Researcher: The binder covers a surface of the ribonuclease P protein component from Alphaproteobacteria, where lysines and arginines surround exposed strands and hydrophobic patches.

The target is MSQPPRLKRRAEFLAVAGKGAKAPMPGLVLQFMPRGDDAPFRVGFTVTKKVGNAVVRNRTKRRLREAVRLALDPDLERGFDIVVIGRDKTAARPFTDLMEDVRKALARARRNAATAARPTAAEAAEPHIQSPDQAEAPSPAQALRP

The starting minibinder is QEEYETIFDYFSKEEIAEAKKILAELEKELGIDFKEYEDEYLYVVLSGLSHPDSSLEYYKENLKDFIEVFEKEEQQ

Co-folded model of the target and the binder:
Amino acid sequence: MSQPPRLKRRAEFLAVAGKGAKAPMPGLVLQFMPRGDDAPFRVGFTVTKKVGNAVVRNRTKRRLREAVRLALDPDLERGFDIVVIGRDKTAARPFTDLMEDVRKALARARRNAATAARPTAAEAAEPHIQSPDQAEAPSPAQALRP
Amino acid sequence: QEEYETIFDYFSKEEIAEAKKILAELEKELGIDFKEYEDEYLYVVLSGLSHPDSSLEYYKENLKDFIEVFEKEEQQ
Repeated sequence: MSQPPRLKRRAEFLAVAGKGAKAPMPGLVLQFMPRGDDAPFRVGFTVTKKVGNAVVRNRTKRRLREAVRLALDPDLERGFDIVVIGRDKTAARPFTDLMEDVRKALARARRNAATAARPTAAEAAEPHIQSPDQAEAPSPAQALRP
Repeated sequence: QEEYETIFDYFSKEEIAEAKKILAELEKELGIDFKEYEDEYLYVVLSGLSHPDSSLEYYKENLKDFIEVFEKEEQQ
């Protein structure tokens, strides 16, 4: 598999942090932000502070990079940015479990993002301030029935 | 290549201090000791500081999944 494109700038990480849906997993936290295009996903990596010193942080990021490269196909996963956050438990977690964490976290965060985009009943009562072209008929909103 | 070493590198010290205050209020209201997973909980609060409706109820809802996943790991 090819390497997914990377987020590199602080502003890109901040956009995902502020606007992205989050999914915690035993070995990581994943954030997901739709981008509104059809380009391959981009991914950024960071860690919590208690992961450890610079050596441990860099090793953790390298493990997560490889887990994402093997878990997600950029030809199939398109139109969003993610940030994957290593935790203190990432280093001890078996690599195949990290790959599964990535897949489950993405699925969960994508669902959470779709739910968060749907306004509440109170917000929906003000049609003038709301644009209906997000969450159109073929939208993920139909997946809310589970 | 270490400019973004941790999640806290994206936020000012003022934002971090405010988020710590909010987390302390949540700890008191919920009766949960956030110390074991403080970084994760603090990050959730930090990422919500710019939200226009950043009430304690907003943060409690955002923390719900994190509390379920992380506090279950400890409670057995």

Modeller: All structures here are computed, so every effect on binding is a prediction, not a measurement.

Researcher: The binder's loop residue Tyr10 touches target Phe13, Leu14 and Thr46, and its backbone hydrogen-bonds to target Arg10. Would Tyr10Leu be an upgrade?

Modeller: Yes, a predicted upgrade, and it becomes the baseline. Leucine keeps the backbone bond and the Phe13 contact. A smaller aliphatic side chain may sit more comfortably on this hydrophobic patch.

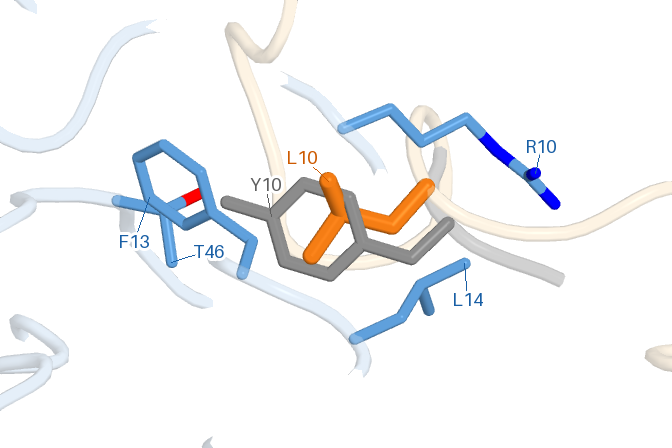
Tyr10Leu beside target Arg10, Phe13, Leu14 and Thr46, with the old side chain gray, the new one orange and target residues blue. Throughout, dashed lines are the polar contacts of just the one model drawn; the description keeps to bonds found in a majority of the models.

Researcher: In the binder's helices, Val44 grazes target Lys22, and Val69 rests on target Pro24 and Met25. How does Val44Ala with Val69Thr alter the interaction?

Modeller: It is diminished in the model. Both positions keep their contacts, but binder Ser47 leaves target Ala17. Threonine's hydroxyl may suit the nonpolar Pro24 poorly, though either mutation could be responsible.

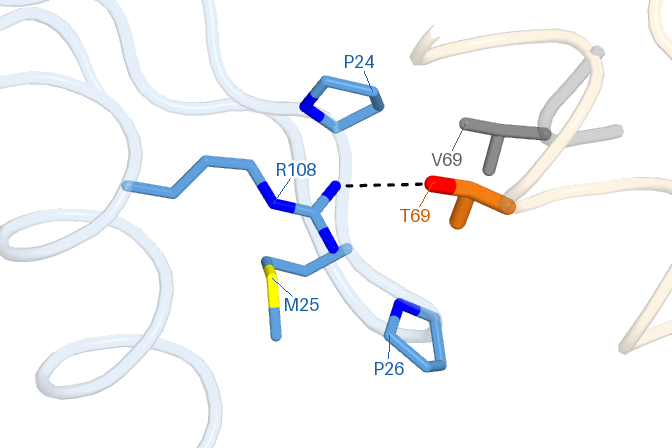
Val69Thr beside target Pro24 and Met25.

Researcher: Binder Tyr4 hydrogen-bonds to target Arg10, Thr46 and Lys61. Tyr43, in helix 2, bonds to target Gln31 and touches Ala17 and Ile85. Is Tyr4Ser with Tyr43Arg a gain-of-binding mutant?

Modeller: No, it is predicted to lose heavily, with no reliable placement on the target. Arginine may be unwelcome on this basic surface, but the two effects cannot be separated.

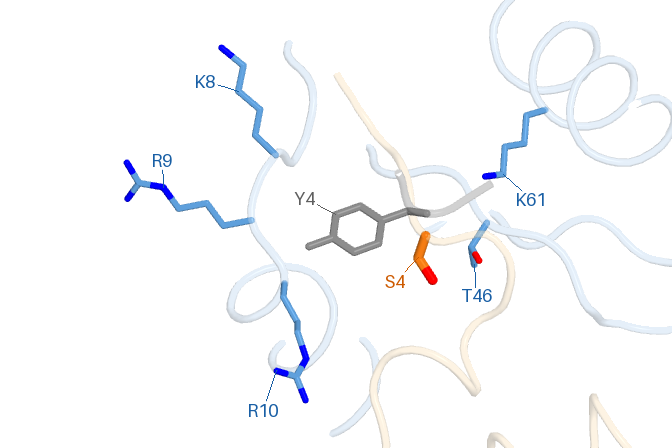
Tyr4Ser near target Arg10, Thr46 and Lys61.

Researcher: Binder Ile7 pairs its backbone with target Val47 and touches Thr46, Thr48 and Ile85. Asp65, in helix 3, meets target Pro24. Would Ile7Thr with Asp65Asn outcompete the baseline?

Modeller: No, it would be expected to lose. The backbone bonds survive, but Thr7 keeps only Ile85 as a packing partner, while Asn65 still meets Pro24. Lost hydrophobic bulk or lost charge could explain it.

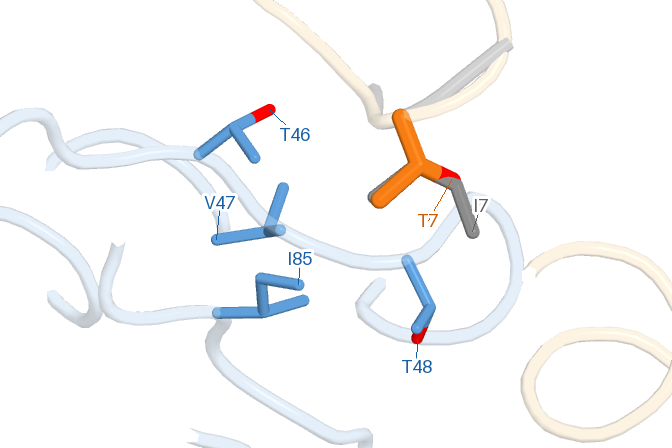
Ile7Thr by target Thr46, Val47, Thr48 and Ile85, with the old binder overlaid on the new pose.

Researcher: Binder Leu10 touches target Phe13, while Glu73 meets target Pro26 and forms a salt bridge with Arg87. Suppose Leu10Asn and Glu73Leu go in. Is that an upgrade?

Modeller: No, a predicted downgrade, and the binding position is uncertain. Making a hydrophobic contact polar and removing a salt bridge could each cost something.

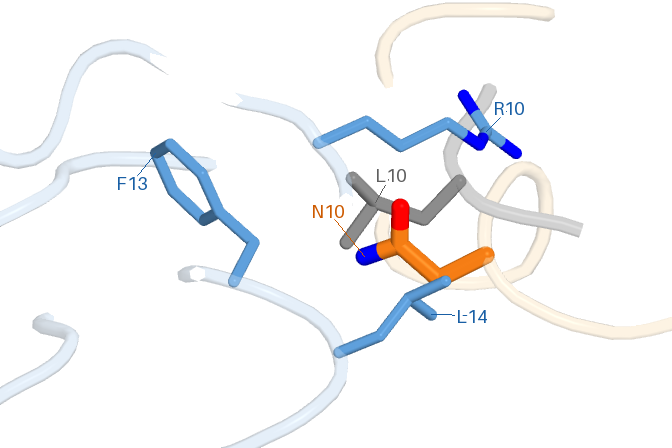
Leu10Asn near target Arg10, Phe13 and Leu14.

Researcher: Binder Tyr4 lies against target Arg10, and Thr6 touches target Thr48 and Lys49, with a backbone bond to Thr46. What does Tyr4Asp with Thr6Asn do to the interaction?

Modeller: The modelled interaction is enhanced, and both mutations join the baseline. Asp4 only brushes target Lys61, Asn6 lies against Val47 and Lys49, and binder Glu5 gains a backbone bond to target Arg57. Added negative charge may suit these basic surroundings, though neither mutation earns credit alone.

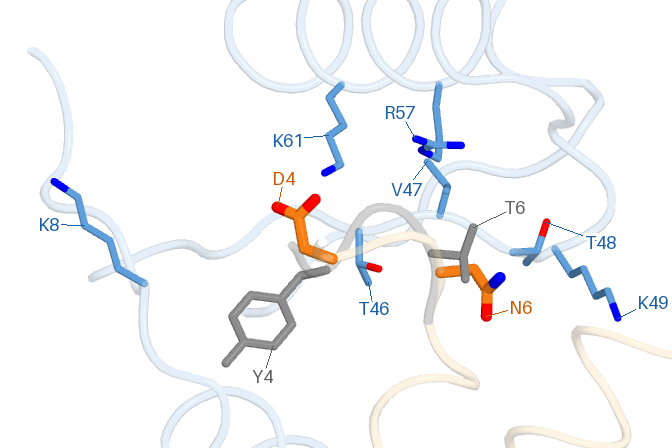
Tyr4Asp and Thr6Asn near target Val47, Lys49, Arg57 and Lys61.

Researcher: Binder Leu10 now touches target Phe13 and Leu14, and Ser47, in helix 2, hydrogen-bonds to target Lys22. Does Leu10Tyr with Ser47Asp gain binding?

Modeller: No, predicted binding falls sharply, and no dependable complex emerges. Tyrosine has already fared worse than leucine here, but aspartate may contribute too.

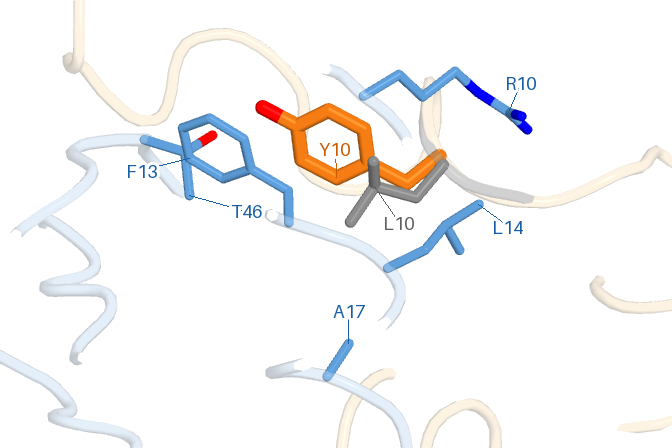
Leu10Tyr near target Phe13 and Leu14, with the mutant overlaid on the earlier design's pose.

Researcher: The backbone of binder Glu36, in a loop, bonds to target Lys50, and Glu74 has no lasting target contact. Would Glu36Lys with Glu74Ala outcompete the baseline?

Modeller: Yes, it is predicted to, so both are carried forward. Lys36 keeps the backbone bond, and Ala74 stays clear of the target. Binder Ile7 gains a backbone bond to target Thr46, but other contacts disappear, so the contacts offer no clear explanation.

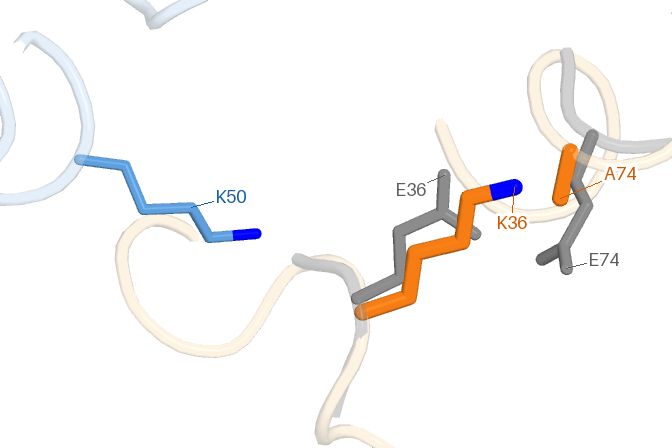
Glu36Lys and Glu74Ala, with target Lys50.

Researcher: Binder Phe66, in helix 3, nestles against target Lys22, Pro24 and Val29. Would Phe66Pro be an upgrade?

Modeller: No, a large predicted downgrade, without a trustworthy pose. Proline removes the aromatic surface and probably distorts the helix, since it lacks a backbone amide hydrogen.

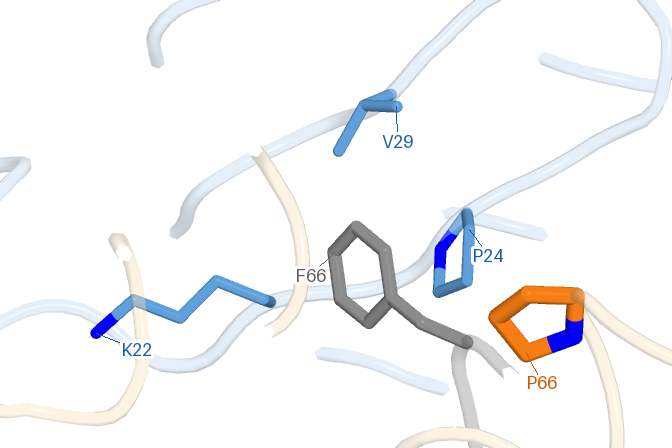
Phe66Pro near target Lys22, Pro24 and Val29.

Researcher: Binder Asn6 touches target Val47 and Lys49. How does Asn6Asp alter the interaction?

Modeller: It is greatly diminished in the prediction. Asp6 bonds to the backbone of target Lys49, but binder Glu5 loses target Arg57 and binder Phe8 loses Lys49. The extra charge seems to rearrange the loop at its neighbours' expense.

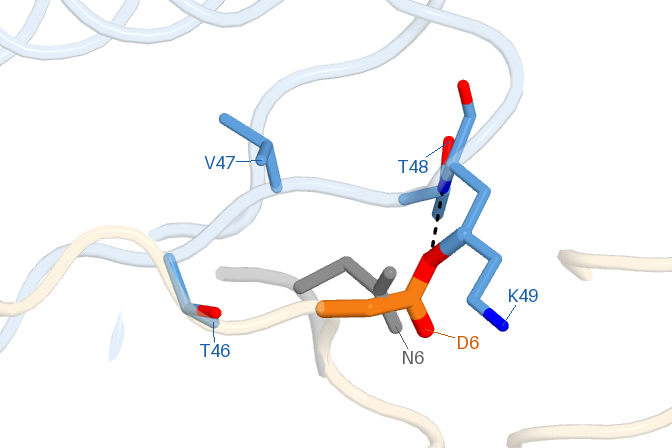
Asn6Asp beside target Val47, Thr48 and Lys49.

Researcher: Binder Ser47 still hydrogen-bonds to target Lys22. Is Ser47Asp alone a gain-of-binding mutant?

Modeller: No, it loses much of its predicted binding and cannot be placed with confidence. It could therefore account for the earlier double mutant's decline by itself. Despite the nearby lysine, this spot may lack the room or water a carboxylate needs.

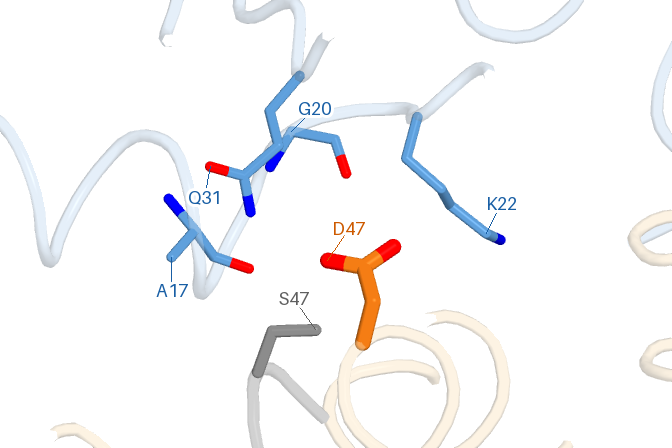
Ser47Asp near target Ala17, Lys22 and Gln31.

Researcher: In the current baseline, binder Asp4 forms a salt bridge with target Arg10, and Glu38 skims target Lys50. Would Asp4Asn with Glu38Trp outcompete it?

Modeller: No, it would be expected to lose badly. Asn4 only grazes target Arg57, Asn58 and Lys61, and Trp38 adds no real contact. Losing the bridge is a plausible cause, though both mutations remove negative charge.

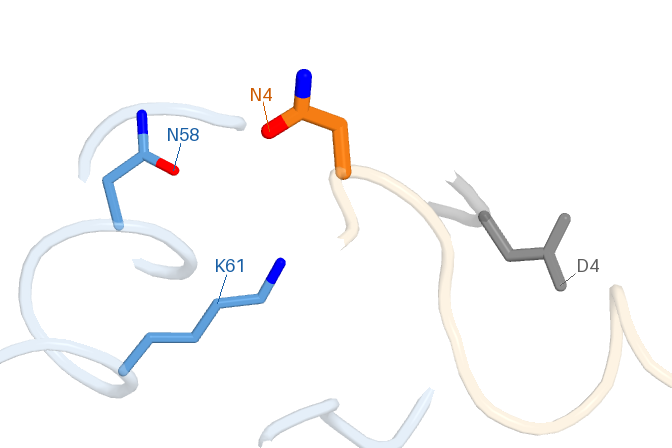
Asp4Asn near target Asn58 and Lys61, with the old binder overlaid on the new pose.

Researcher: Binder Leu10 sits against target Arg10, Phe13 and Leu14. Would Leu10Phe be an upgrade?

Modeller: No, a steep downgrade in the model. Phenylalanine keeps the same partners, but binder Glu5 loses its backbone bond to target Arg57. As with tyrosine, the ring may fit less well than leucine's branched shape.

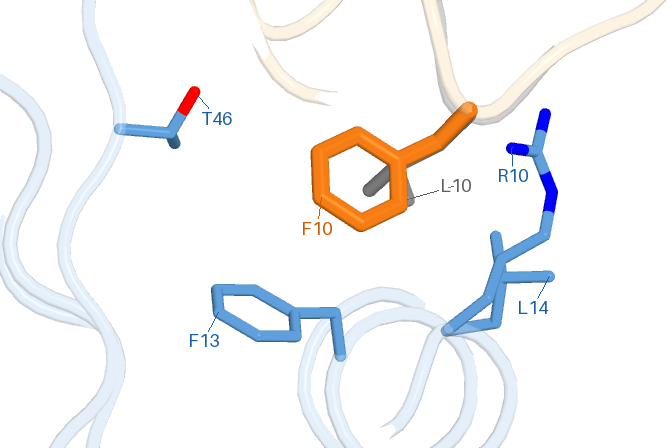
Leu10Phe beside target Arg10, Phe13 and Leu14.

Researcher: Binder Glu5 contacts target Arg57, and Asp39, in helix 2, hydrogen-bonds to the backbone of target Lys49 and Lys50. What does Glu5Ala with Asp39Ala do to the interaction?

Modeller: The computed interaction is much diminished. Ala5 trades Arg57 for a backbone bond to target Thr46, and Ala39 loses both hydrogen bonds. A methyl group cannot replace a carboxylate, though each mutation's share is unknown.

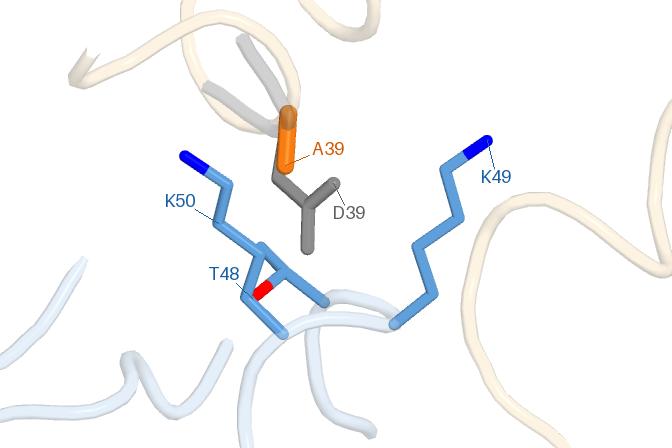
Asp39Ala beside target Thr48, Lys49 and Lys50.

Researcher: Binder Leu10 also has its backbone bond to target Arg10, while Tyr37 lightly touches target Lys50 and Arg87. Does Leu10His with Tyr37Phe gain binding?

Modeller: No, the predicted loss is large. His10 loses that bond and the contact with target Phe13, while Phe37 stays peripheral. A polar ring on the hydrophobic patch is the likelier cause, but it is not isolated.

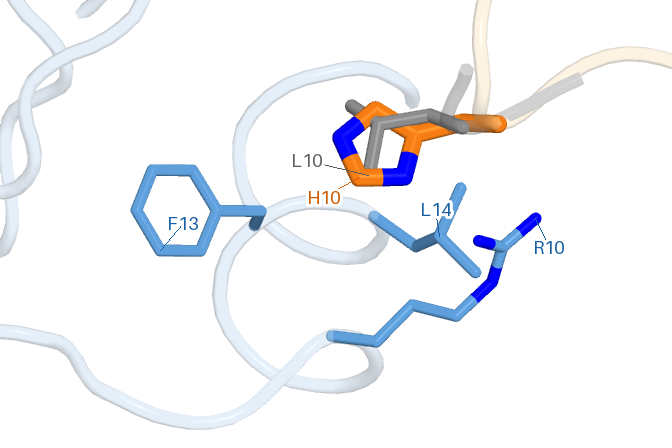
Leu10His beside target Arg10, Phe13 and Leu14.

Researcher: Binder Glu2 brushes target Phe45 and Lys61. Glu40, in helix 2, forms a salt bridge with target Arg87, close to the like-charged Asp88. Would Glu2Arg with Glu40Phe outcompete the baseline?

Modeller: No, it is predicted to fall far behind. Arg2 makes no lasting contact, and Phe40 touches target Val29, Thr48 and Arg87 without the bridge. The new packing apparently cannot offset the combined changes in charge.

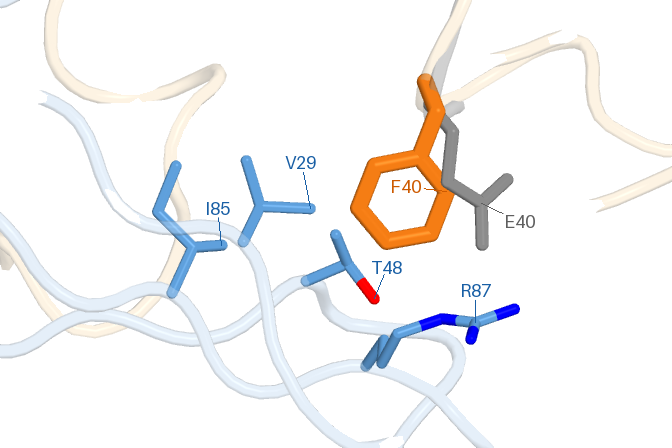
Glu40Phe near target Val29, Thr48 and Arg87, with the old binder overlaid on the new pose.

Researcher: Which design is best overall?

Modeller: The baseline carrying Tyr4Asp, Thr6Asn, Tyr10Leu, Glu36Lys and Glu74Ala. It is predicted to bind far better than the start, with a confidently modelled interface.

Its sequence is QEEDENIFDLFSKEEIAEAKKILAELEKELGIDFKKYEDEYLYVVLSGLSHPDSSLEYYKENLKDFIEVFEKEAQQ

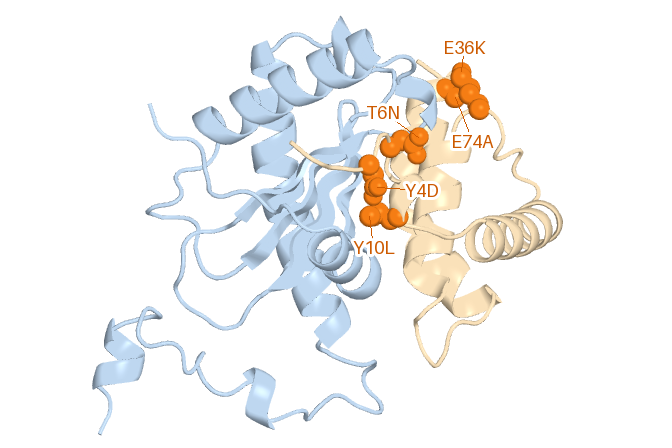
The final complex, target pale blue and binder pale orange, with side chains that differ from the start as orange spheres.

Researcher: What does this target want from a binder?

Modeller: The predictions favor a loop whose Ile7 pairs with the target strand at Val47, with neutral asparagine at binder position 6 and leucine at 10 against target Phe13 and Leu14. On the binder's helices, they favor Tyr43 by target Gln31, a small Ser47 by Lys22, and hydrophobic Phe66 and Val69 over Pro24.

They also favor specifically placed acids: binder Asp4 at target Arg10, Asp39 at the Lys49 and Lys50 backbone, and Glu40 and Glu73 at Arg87. That evidence, like the case for Ile7, Tyr43 and Val69, comes from paired mutations. The clearest things to avoid are aromatic rings at binder position 10, proline at 66, and aspartate at 6 or 47, even beside a target lysine.